The target is an exported protein from Betaproteobacteria, possibly a single domain of it. Its binding site combined strand and loop segments with part of a helix, and offered nonpolar side chains and exposed backbone amid polar groups.

Target sequence: MRRRFRTAAAVWAAGLSAAAAEPLPQLDLPRTTLTLNGQAAEVQMAADETSQQIGLMYRRRMPANEGMLFVFDQTAVQCLWMRHTPLPLTAAFIREDGRIASLHDMVPYSTRIHCSPEPVRYALEMNRGWFAGHGIGVGHLVRGLPVFR

Starting binder, a 68-residue minibinder: MEFDLTIEEFKKEITKDMTKDEKKLVDLILDGESKEKIEKQLEKIKDNFDIKEYKKKNKYFSFLFRNL

The two are predicted to dock like this:
Amino acid sequence: MRRRFRTAAAVWAAGLSAAAAEPLPQLDLPRTTLTLNGQAAEVQMAADETSQQIGLMYRRRMPANEGMLFVFDQTAVQCLWMRHTPLPLTAAFIREDGRIASLHDMVPYSTRIHCSPEPVRYALEMNRGWFAGHGIGVGHLVRGLPVFR
Amino acid sequence: MEFDLTIEEFKKEITKDMTKDEKKLVDLILDGESKEKIEKQLEKIKDNFDIKEYKKKNKYFSFLFRNL
Repeated sequence: MRRRFRTAAAVWAAGLSAAAAEPLPQLDLPRTTLTLNGQAAEVQMAADETSQQIGLMYRRRMPANEGMLFVFDQTAVQCLWMRHTPLPLTAAFIREDGRIASLHDMVPYSTRIHCSPEPVRYALEMNRGWFAGHGIGVGHLVRGLPVFR
Repeated sequence: MEFDLTIEEFKKEITKDMTKDEKKLVDLILDGESKEKIEKQLEKIKDNFDIKEYKKKNKYFSFLFRNL
């Protein structure tokens, strides 16, 4: 059994001298560029359980074309929520073939659980309205996704 | 299958075949209780709780484990 509590000890990271005990926003994950409907998105990649648990928690600002790509270790039904997440987001669940299976507008701080309607390999969180504003919907191909063996 | 669930609906779906002690663990995790409380509950049930077995039984366990 993996204890995520030991990895959460890193919330004592330097730079917050008056720090609360809560985790810091994740700002240093590897980045890549995705392309959706000809539009570039600059994303941090959350590819392990610890980075996926934190996601965009505590993040108060995010540039309009930036987001977070969740890269799951297997294709399965996946769920997300907005616990401790102040930004209004839309999540796209993305099949292994790179096509969007569903889109979910998510309310800041909500513990409502949003799940993919079918097995997916990725999720992409962008600022609310980003997908619709670029004409991106269910069935659209996401290019630039990392592929695993 | 439900795409958007309240936390209570999700708890009901994933705990339907669990013992009372296992349901307590799920409650602590999803209600955001302290790591100390979660660890104490895990210790209480660790000899009888098989994470691999529950992962096989319910496809939503990846979400639960991310919050463990």

The starting binder laid its N-terminal loop along the target's Ile113 to Pro117 and its fifth helix across Val77 to Trp81. All structures and binding outcomes were computed, not measured. Each round edited the binder and was compared with the reference, the best design up to that point.

## Round 1: positions 60 and 66

Tyr60 to Glu and Arg66 to Thr altered the fifth helix. Tyr60 had covered the target's Val77, Cys79 and Cys115, while Arg66 lay against Gln52 and hydrogen-bonded to Gln78 and the Cys79 backbone. With these edits, predicted binding was far poorer, and no reliable complex emerged. A carboxylate probably suited the nonpolar patch badly, and threonine lacked arginine's reach.

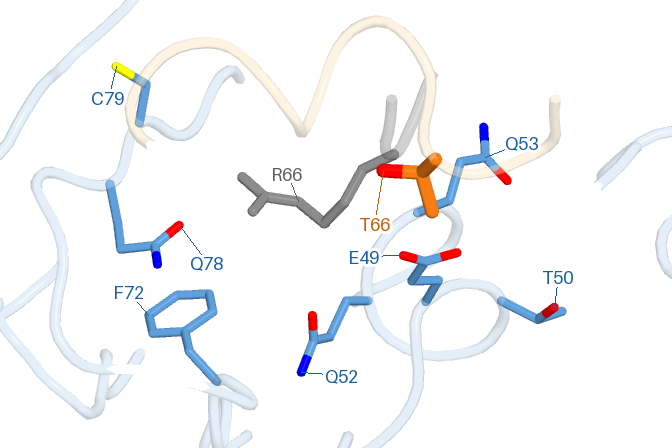
Arg66 to Thr, overlaid on the reference pose near target Gln52, Gln78 and Cys79, with the old side chain gray, the new orange and target residues blue. Only one of the repeated predictions is pictured each time, with dashes for its possible hydrogen bonds; only those that persist from model to model count as bonds in the text.

## Round 2: positions 31, 39 and 66

Arg66 to Tyr replaced the same hydrogen-bond donor. It came with Asp31 to Glu, at a residue grazing the target's Arg83, and Glu39 to Asp, away from the interface. In the models, the set appeared to compromise binding. The binder shifted, and Tyr66 met Gln52 and Phe72 without arginine's hydrogen bonds, an exchange that may have been unfavorable.

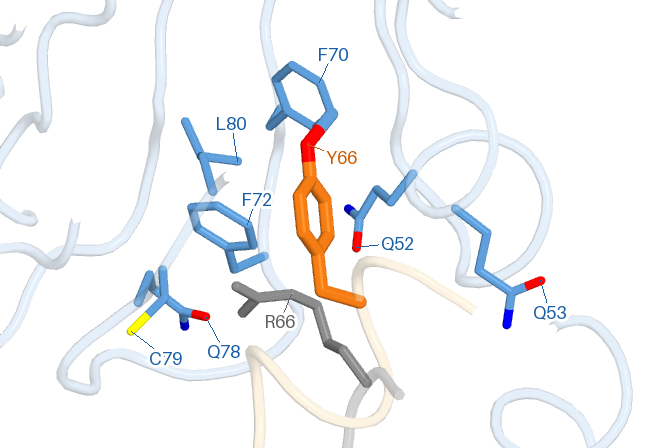
Arg66 to Tyr beside target Gln52, Phe72, Gln78 and Cys79.

## Round 3: positions 5, 7 and 38

The edits were Leu5 to Lys, Ile7 to Phe and Ile38 to Ala. Leu5 had paired its backbone with the target's Ile113, Ile7 had brushed Trp81, Arg83, Thr111 and Ile113, and Ile38 had no lasting target contact. The variant was predicted to perform far worse than the reference and could not be placed reliably. Charge near Ile113, crowding by the ring or a weakened binder core could each have contributed.

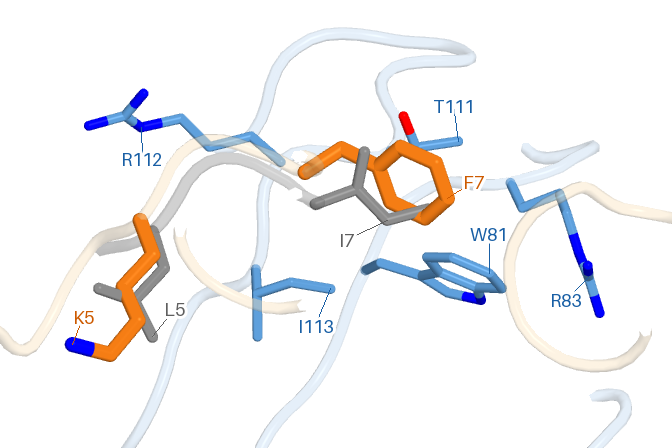
Leu5 to Lys and Ile7 to Phe near target Trp81, Thr111 and Ile113.

## Round 4: positions 60 and 63

Tyr60 to Trp enlarged one aromatic residue, and Phe63 to Leu removed another, which had rested on the target's Cys79, Leu80, Trp81 and Ile113. Binding was expected to be far poorer. In a shifted pose, Leu63 lost Cys79, Trp60 only skimmed Val77 and Cys79, and the binder's Arg66 lost its hydrogen bonds. The two original rings had probably seated this helix together.

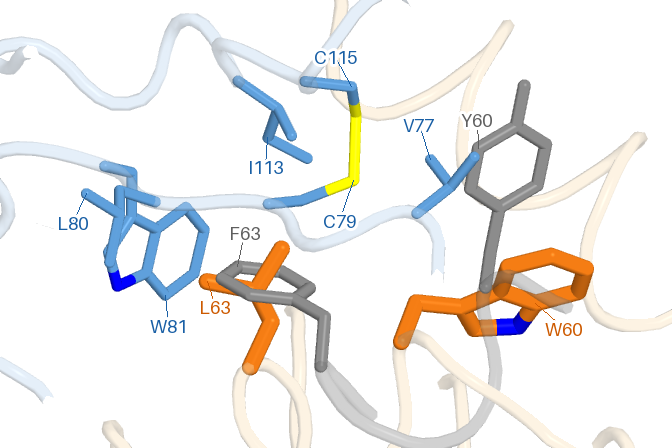
Tyr60 to Trp and Phe63 to Leu against target Val77, Cys79, Trp81 and Ile113.

## Round 5: positions 10, 31 and 63

Phe10 to Ile and Phe63 to Tyr changed two rings that touched the target's Ile113, and Asp31 to Glu recurred near Arg83. The edits appeared to compromise predicted binding severely, leaving no dependable pose. Tyrosine may have buried a hydroxyl without a partner, though losing the Phe10 ring was also a plausible cause.

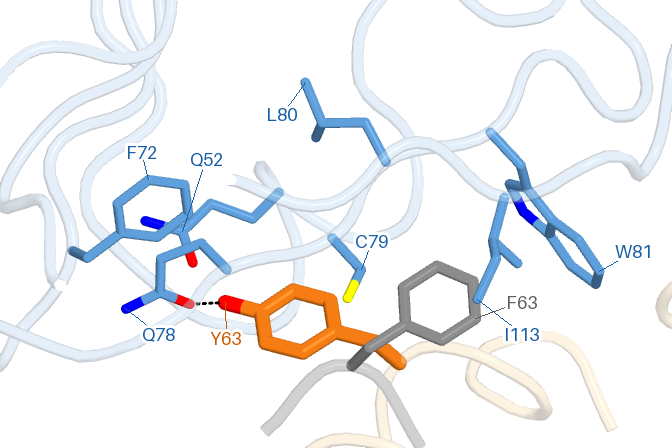
Phe63 to Tyr among target Cys79, Leu80, Trp81 and Ile113.

## Round 6: positions 29 and 31

Ile29 to Thr and Asp31 to Glu changed second-helix residues that only grazed the target's Arg83. The modelled variant performed worse than the reference. Both new residues still grazed Arg83, and the binder's Ile7 gained Thr111, so the contacts did not explain the decline.

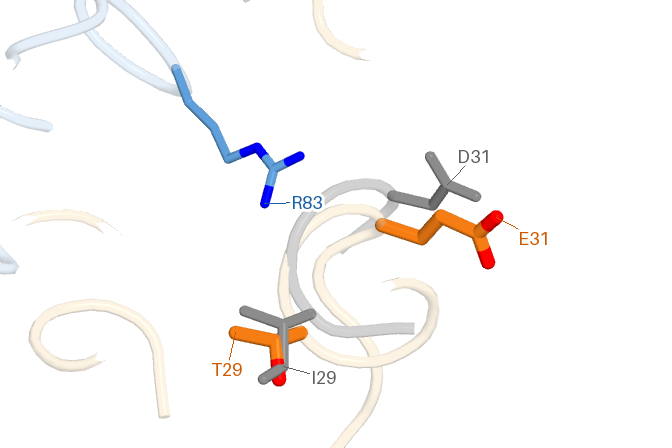
Ile29 to Thr and Asp31 to Glu near target Arg83.

## Round 7: positions 5 and 60

Leu5 to Phe, at the backbone pairing with the target's Ile113, joined Tyr60 to Trp over Val77, Cys79 and Cys115. Predicted binding was comparable, and the reference stayed. Phe5 kept the pairing and reached Cys115, while Trp60 retained tyrosine's contacts. Tryptophan could evidently fit here, which cast suspicion on Leu63 in round 4.

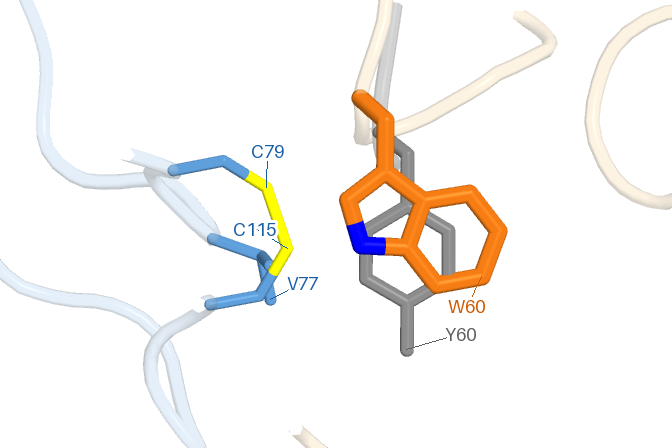
Tyr60 to Trp over target Val77, Cys79 and Cys115.

## Round 8: positions 2, 4 and 63

The edits were Glu2 to Tyr, Asp4 to Glu and Phe63 to Gln. Glu2 had no regular partner, Asp4 hydrogen-bonded to the target's His104 and His114, and Phe63 occupied the patch around Trp81. The calculations indicated severely compromised binding and gave no trustworthy complex. A polar amide on that hydrophobic surface was the likeliest cause, although it was not tested alone.

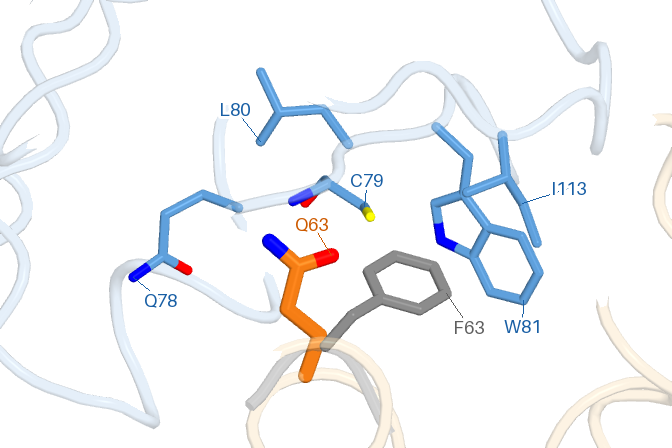
Phe63 to Gln, overlaid on the reference pose near target Cys79, Leu80, Trp81 and Ile113.

## Round 9: positions 30 and 65

Leu30 to Ala shortened a residue that leaned on the target's Trp81 and bonded through its backbone to Arg83. Phe65 to Val changed one without a persistent target contact. The variant fared far worse in prediction, with no settled binding mode. Alanine probably left Trp81 less covered, and both smaller side chains may have loosened the binder's fold.

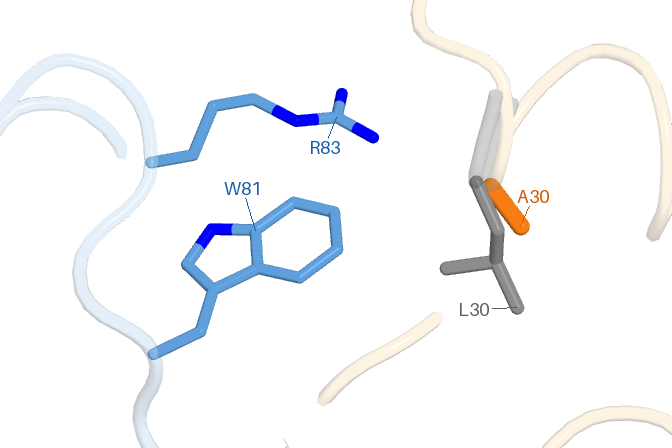
Leu30 to Ala beside target Trp81 and Arg83.

## Round 10: positions 3, 4 and 68

Phe3 to Ile, Asp4 to Ser and Leu68 to Gln altered both ends. Phe3 had paired its backbone with the target's Cys115 and touched Pro117, Asp4 had engaged His104 and His114, and Leu68 had brushed the target's Phe5. Binding was expected to be comparable, so nothing was adopted. Despite a shifted pose, Ile3 kept the pairing and Ser4 hydrogen-bonded to Arg112. Backbone bonds depend little on side-chain identity, which may explain the tolerance.

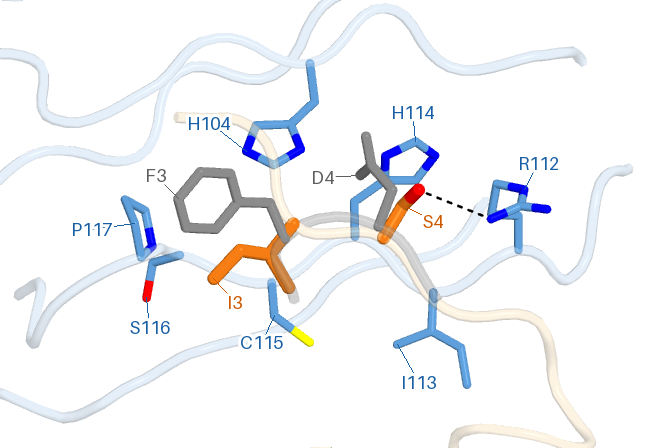
Phe3 to Ile and Asp4 to Ser along target Arg112, His114, Cys115 and Pro117.

## Round 11: positions 5 and 55

Leu5 to Phe, opposite the target's Ile113, was combined with Lys55 to Arg, at a fourth-helix residue lacking a steady partner. The pair appeared to boost predicted binding greatly, and both edits entered the reference. Phe5 again reached Cys115, and Arg55 formed a salt bridge with the target's Asp73. Arginine's long reach and paired hydrogen-bond donors suit a carboxylate. Round 7 hinted that this bridge mattered most, but neither edit was isolated.

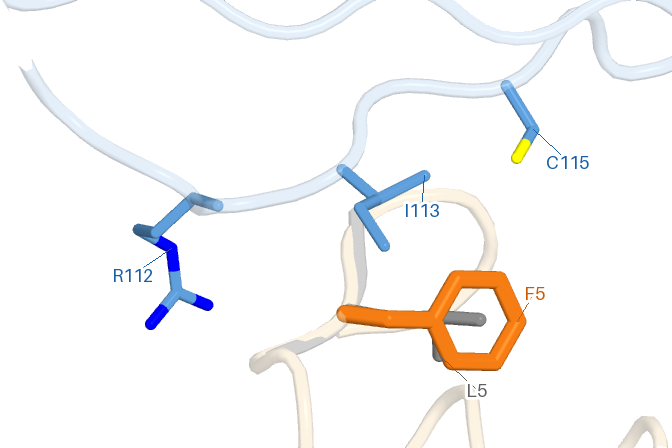
Leu5 to Phe beside target Arg112, Ile113 and Cys115.

## Round 12: positions 3, 66 and 67

The edits were Phe3 to Thr, Arg66 to Ile and Asn67 to Leu. Phe3 had met the target's Cys115 and Pro117, Arg66 had touched Gln52 and Gln53 and bonded to Gln78 and Cys79, and Asn67 had adjoined Trp81. The variant was predicted to outperform the reference and replaced it.

Thr3 preserved the backbone pairing. Ile66 nestled against Gln52, Gln53 and Phe72, while Leu67 lay on Trp81 and made a backbone hydrogen bond to Gln53. Nonpolar packing seemingly outweighed the lost hydrogen bonds, so their absence alone probably did not explain round 2.

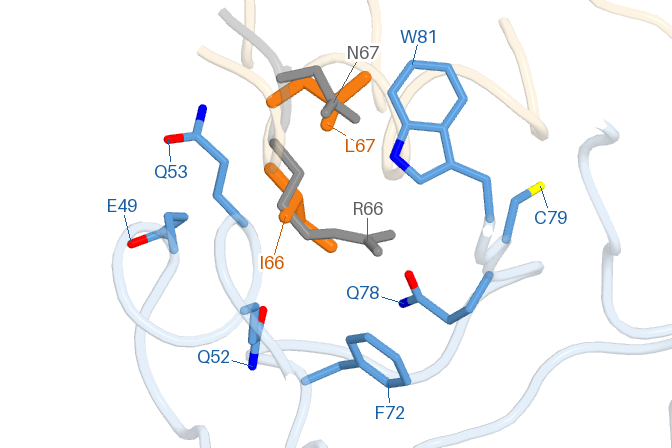
Arg66 to Ile and Asn67 to Leu near target Gln52, Gln53, Phe72 and Trp81.

## Round 13: positions 5, 31 and 67

Phe5 to Val, Asp31 to Pro and Leu67 to Lys changed residues facing the target's Cys115, Arg83 and Trp81, respectively. Computed binding was far poorer. The binder moved, Val5 lost Cys115, and Lys67 left Trp81 and merely brushed Gln53. Pro31 took over the backbone bond to Arg83 from the binder's Leu30. Reduced nonpolar coverage and a proline-distorted helix were both plausible causes.

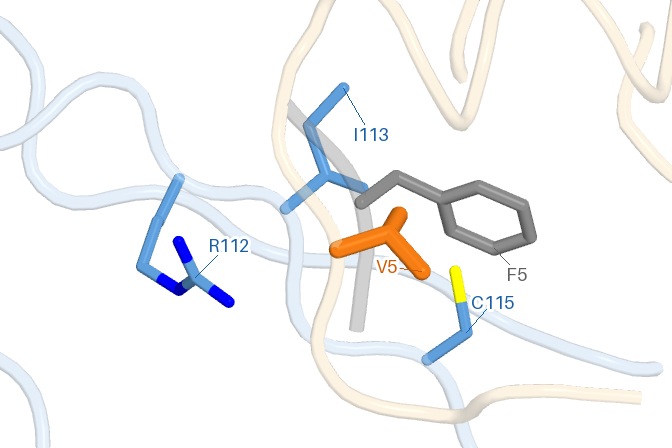
Phe5 to Val beside target Arg112, Ile113 and Cys115.

## Round 14: positions 31 and 60

Asp31 to Tyr, near the target's Arg83, accompanied Tyr60 to Asp, over Val77 and Cys115. The modelled edits appeared to compromise binding heavily. Tyr31 still only grazed Arg83, but Asp60 abandoned its patch as the pose shifted, and the binder's Phe63 lost Leu80. As in round 1, the nonpolar surface seemed to disfavor an acid.

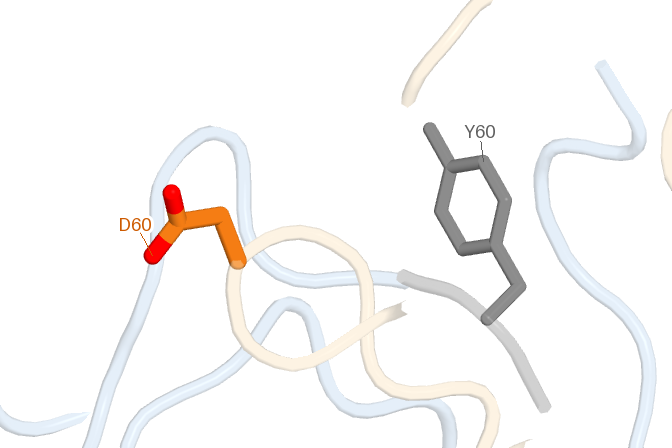
Tyr60 to Asp, with the old binder overlaid on the new pose and no target residue near enough to draw.

## Round 15: positions 5, 32 and 66

The edits were Phe5 to Tyr, Gly32 to Met and Ile66 to Val. Phe5 had met the target's Ile113 and Cys115, Gly32 had skimmed Arg83, and Ile66 had touched Gln52, Gln53 and Phe72. The variant was predicted to underperform the reference. Tyr5 kept its contacts and Met32 reached Gln53, Met57, Trp81 and Arg83, but the shorter Val66 lost Phe72. That gap, or strain from replacing a loop glycine, may have outweighed the added surface.

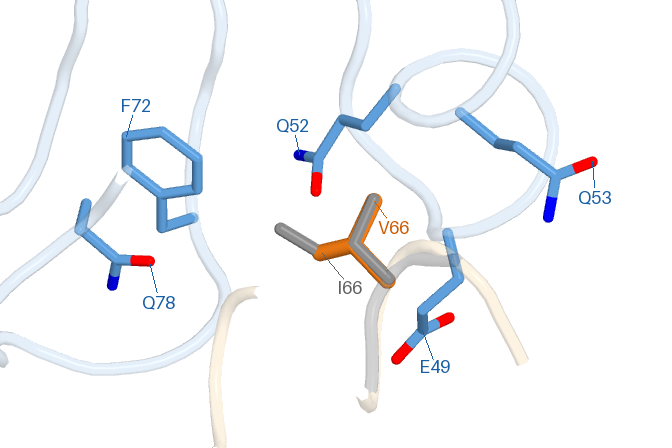
Ile66 to Val near target Gln52, Gln53 and Phe72.

## Round 16: positions 55, 63 and 66

Arg55 to Ser replaced the partner of the target's Asp73, Phe63 to Trp enlarged the ring beside Leu80, and Ile66 to Leu reshaped the side chain at Phe72. Binding was expected to be poorer. Ser55 made no lasting contact, Trp63 hydrogen-bonded to the Cys79 backbone but lost Leu80, and Leu66 left Phe72 for Glu49. The new contacts apparently did not repay the losses.

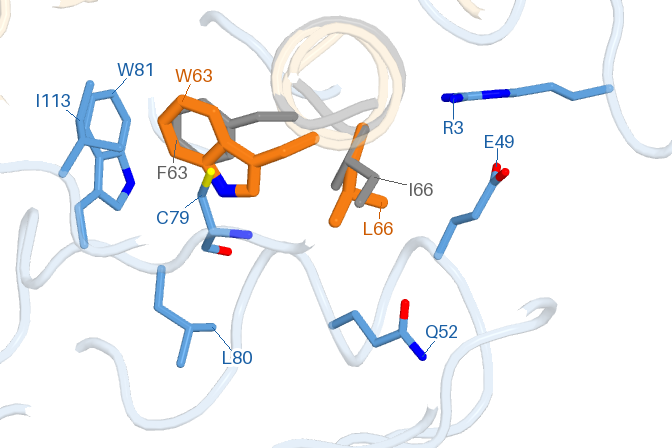
Phe63 to Trp and Ile66 to Leu, with the old binder overlaid on the new pose, near target Glu49, Gln52, Cys79 and Trp81.

## Round 17: positions 4, 10 and 55

Asp4 to Asn and Arg55 to Phe neutralized residues that formed salt bridges with the target's Arg112 and Asp73, and Phe10 to Leu removed a ring from Ile113. The set appeared to compromise predicted binding severely, and no credible pose was found. Losing charge pairing and aromatic packing together probably left too little to orient the binder.

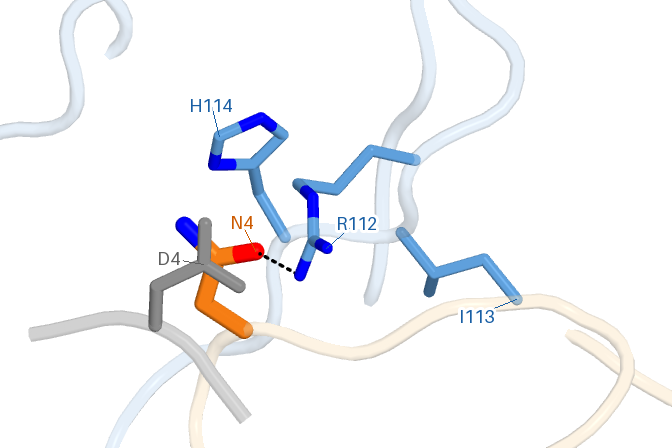
Asp4 to Asn near target Arg112, Ile113 and His114.

## The resulting design

The best design came from round 12 and carried Phe3 to Thr, Leu5 to Phe, Lys55 to Arg, Arg66 to Ile and Asn67 to Leu. It was predicted to bind far better than the starting binder, with a confidently modelled interface.

Final sequence: METDFTIEEFKKEITKDMTKDEKKLVDLILDGESKEKIEKQLEKIKDNFDIKEYRKKNKYFSFLFILL

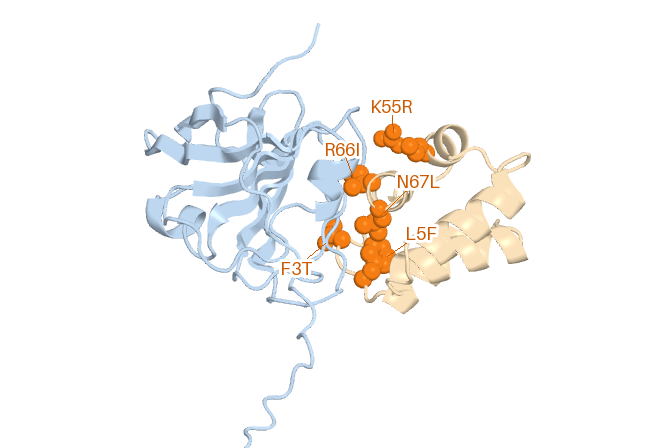
The final complex, with the target pale blue, the binder pale orange and side chains that differ from the start as orange spheres.

The predictions favored a hydrophobic center: binder Phe63 on the target's Cys79, Leu80, Trp81 and Ile113, an aromatic residue at 60 over Val77 and Cys115, Phe10 on Ile113, and leucines at 30 and 67 against Trp81. Binder positions 3 and 5 supplied backbone pairing with Cys115 and Ile113, with varied side chains tolerated at 3 and phenylalanine favored at 5. At the rim, the preferred design placed Ile66 against the target's Phe72, Arg55 opposite Asp73, and Asp4 opposite Arg112, although serine was tolerated at 4.

The models disfavored variants with acids at 60, any tested replacement of Phe63 or Phe10, lysine at 5 or 67, or smaller side chains at 30 and 55. Because edits always came in groups, these preferences remained inferences from the pattern across rounds.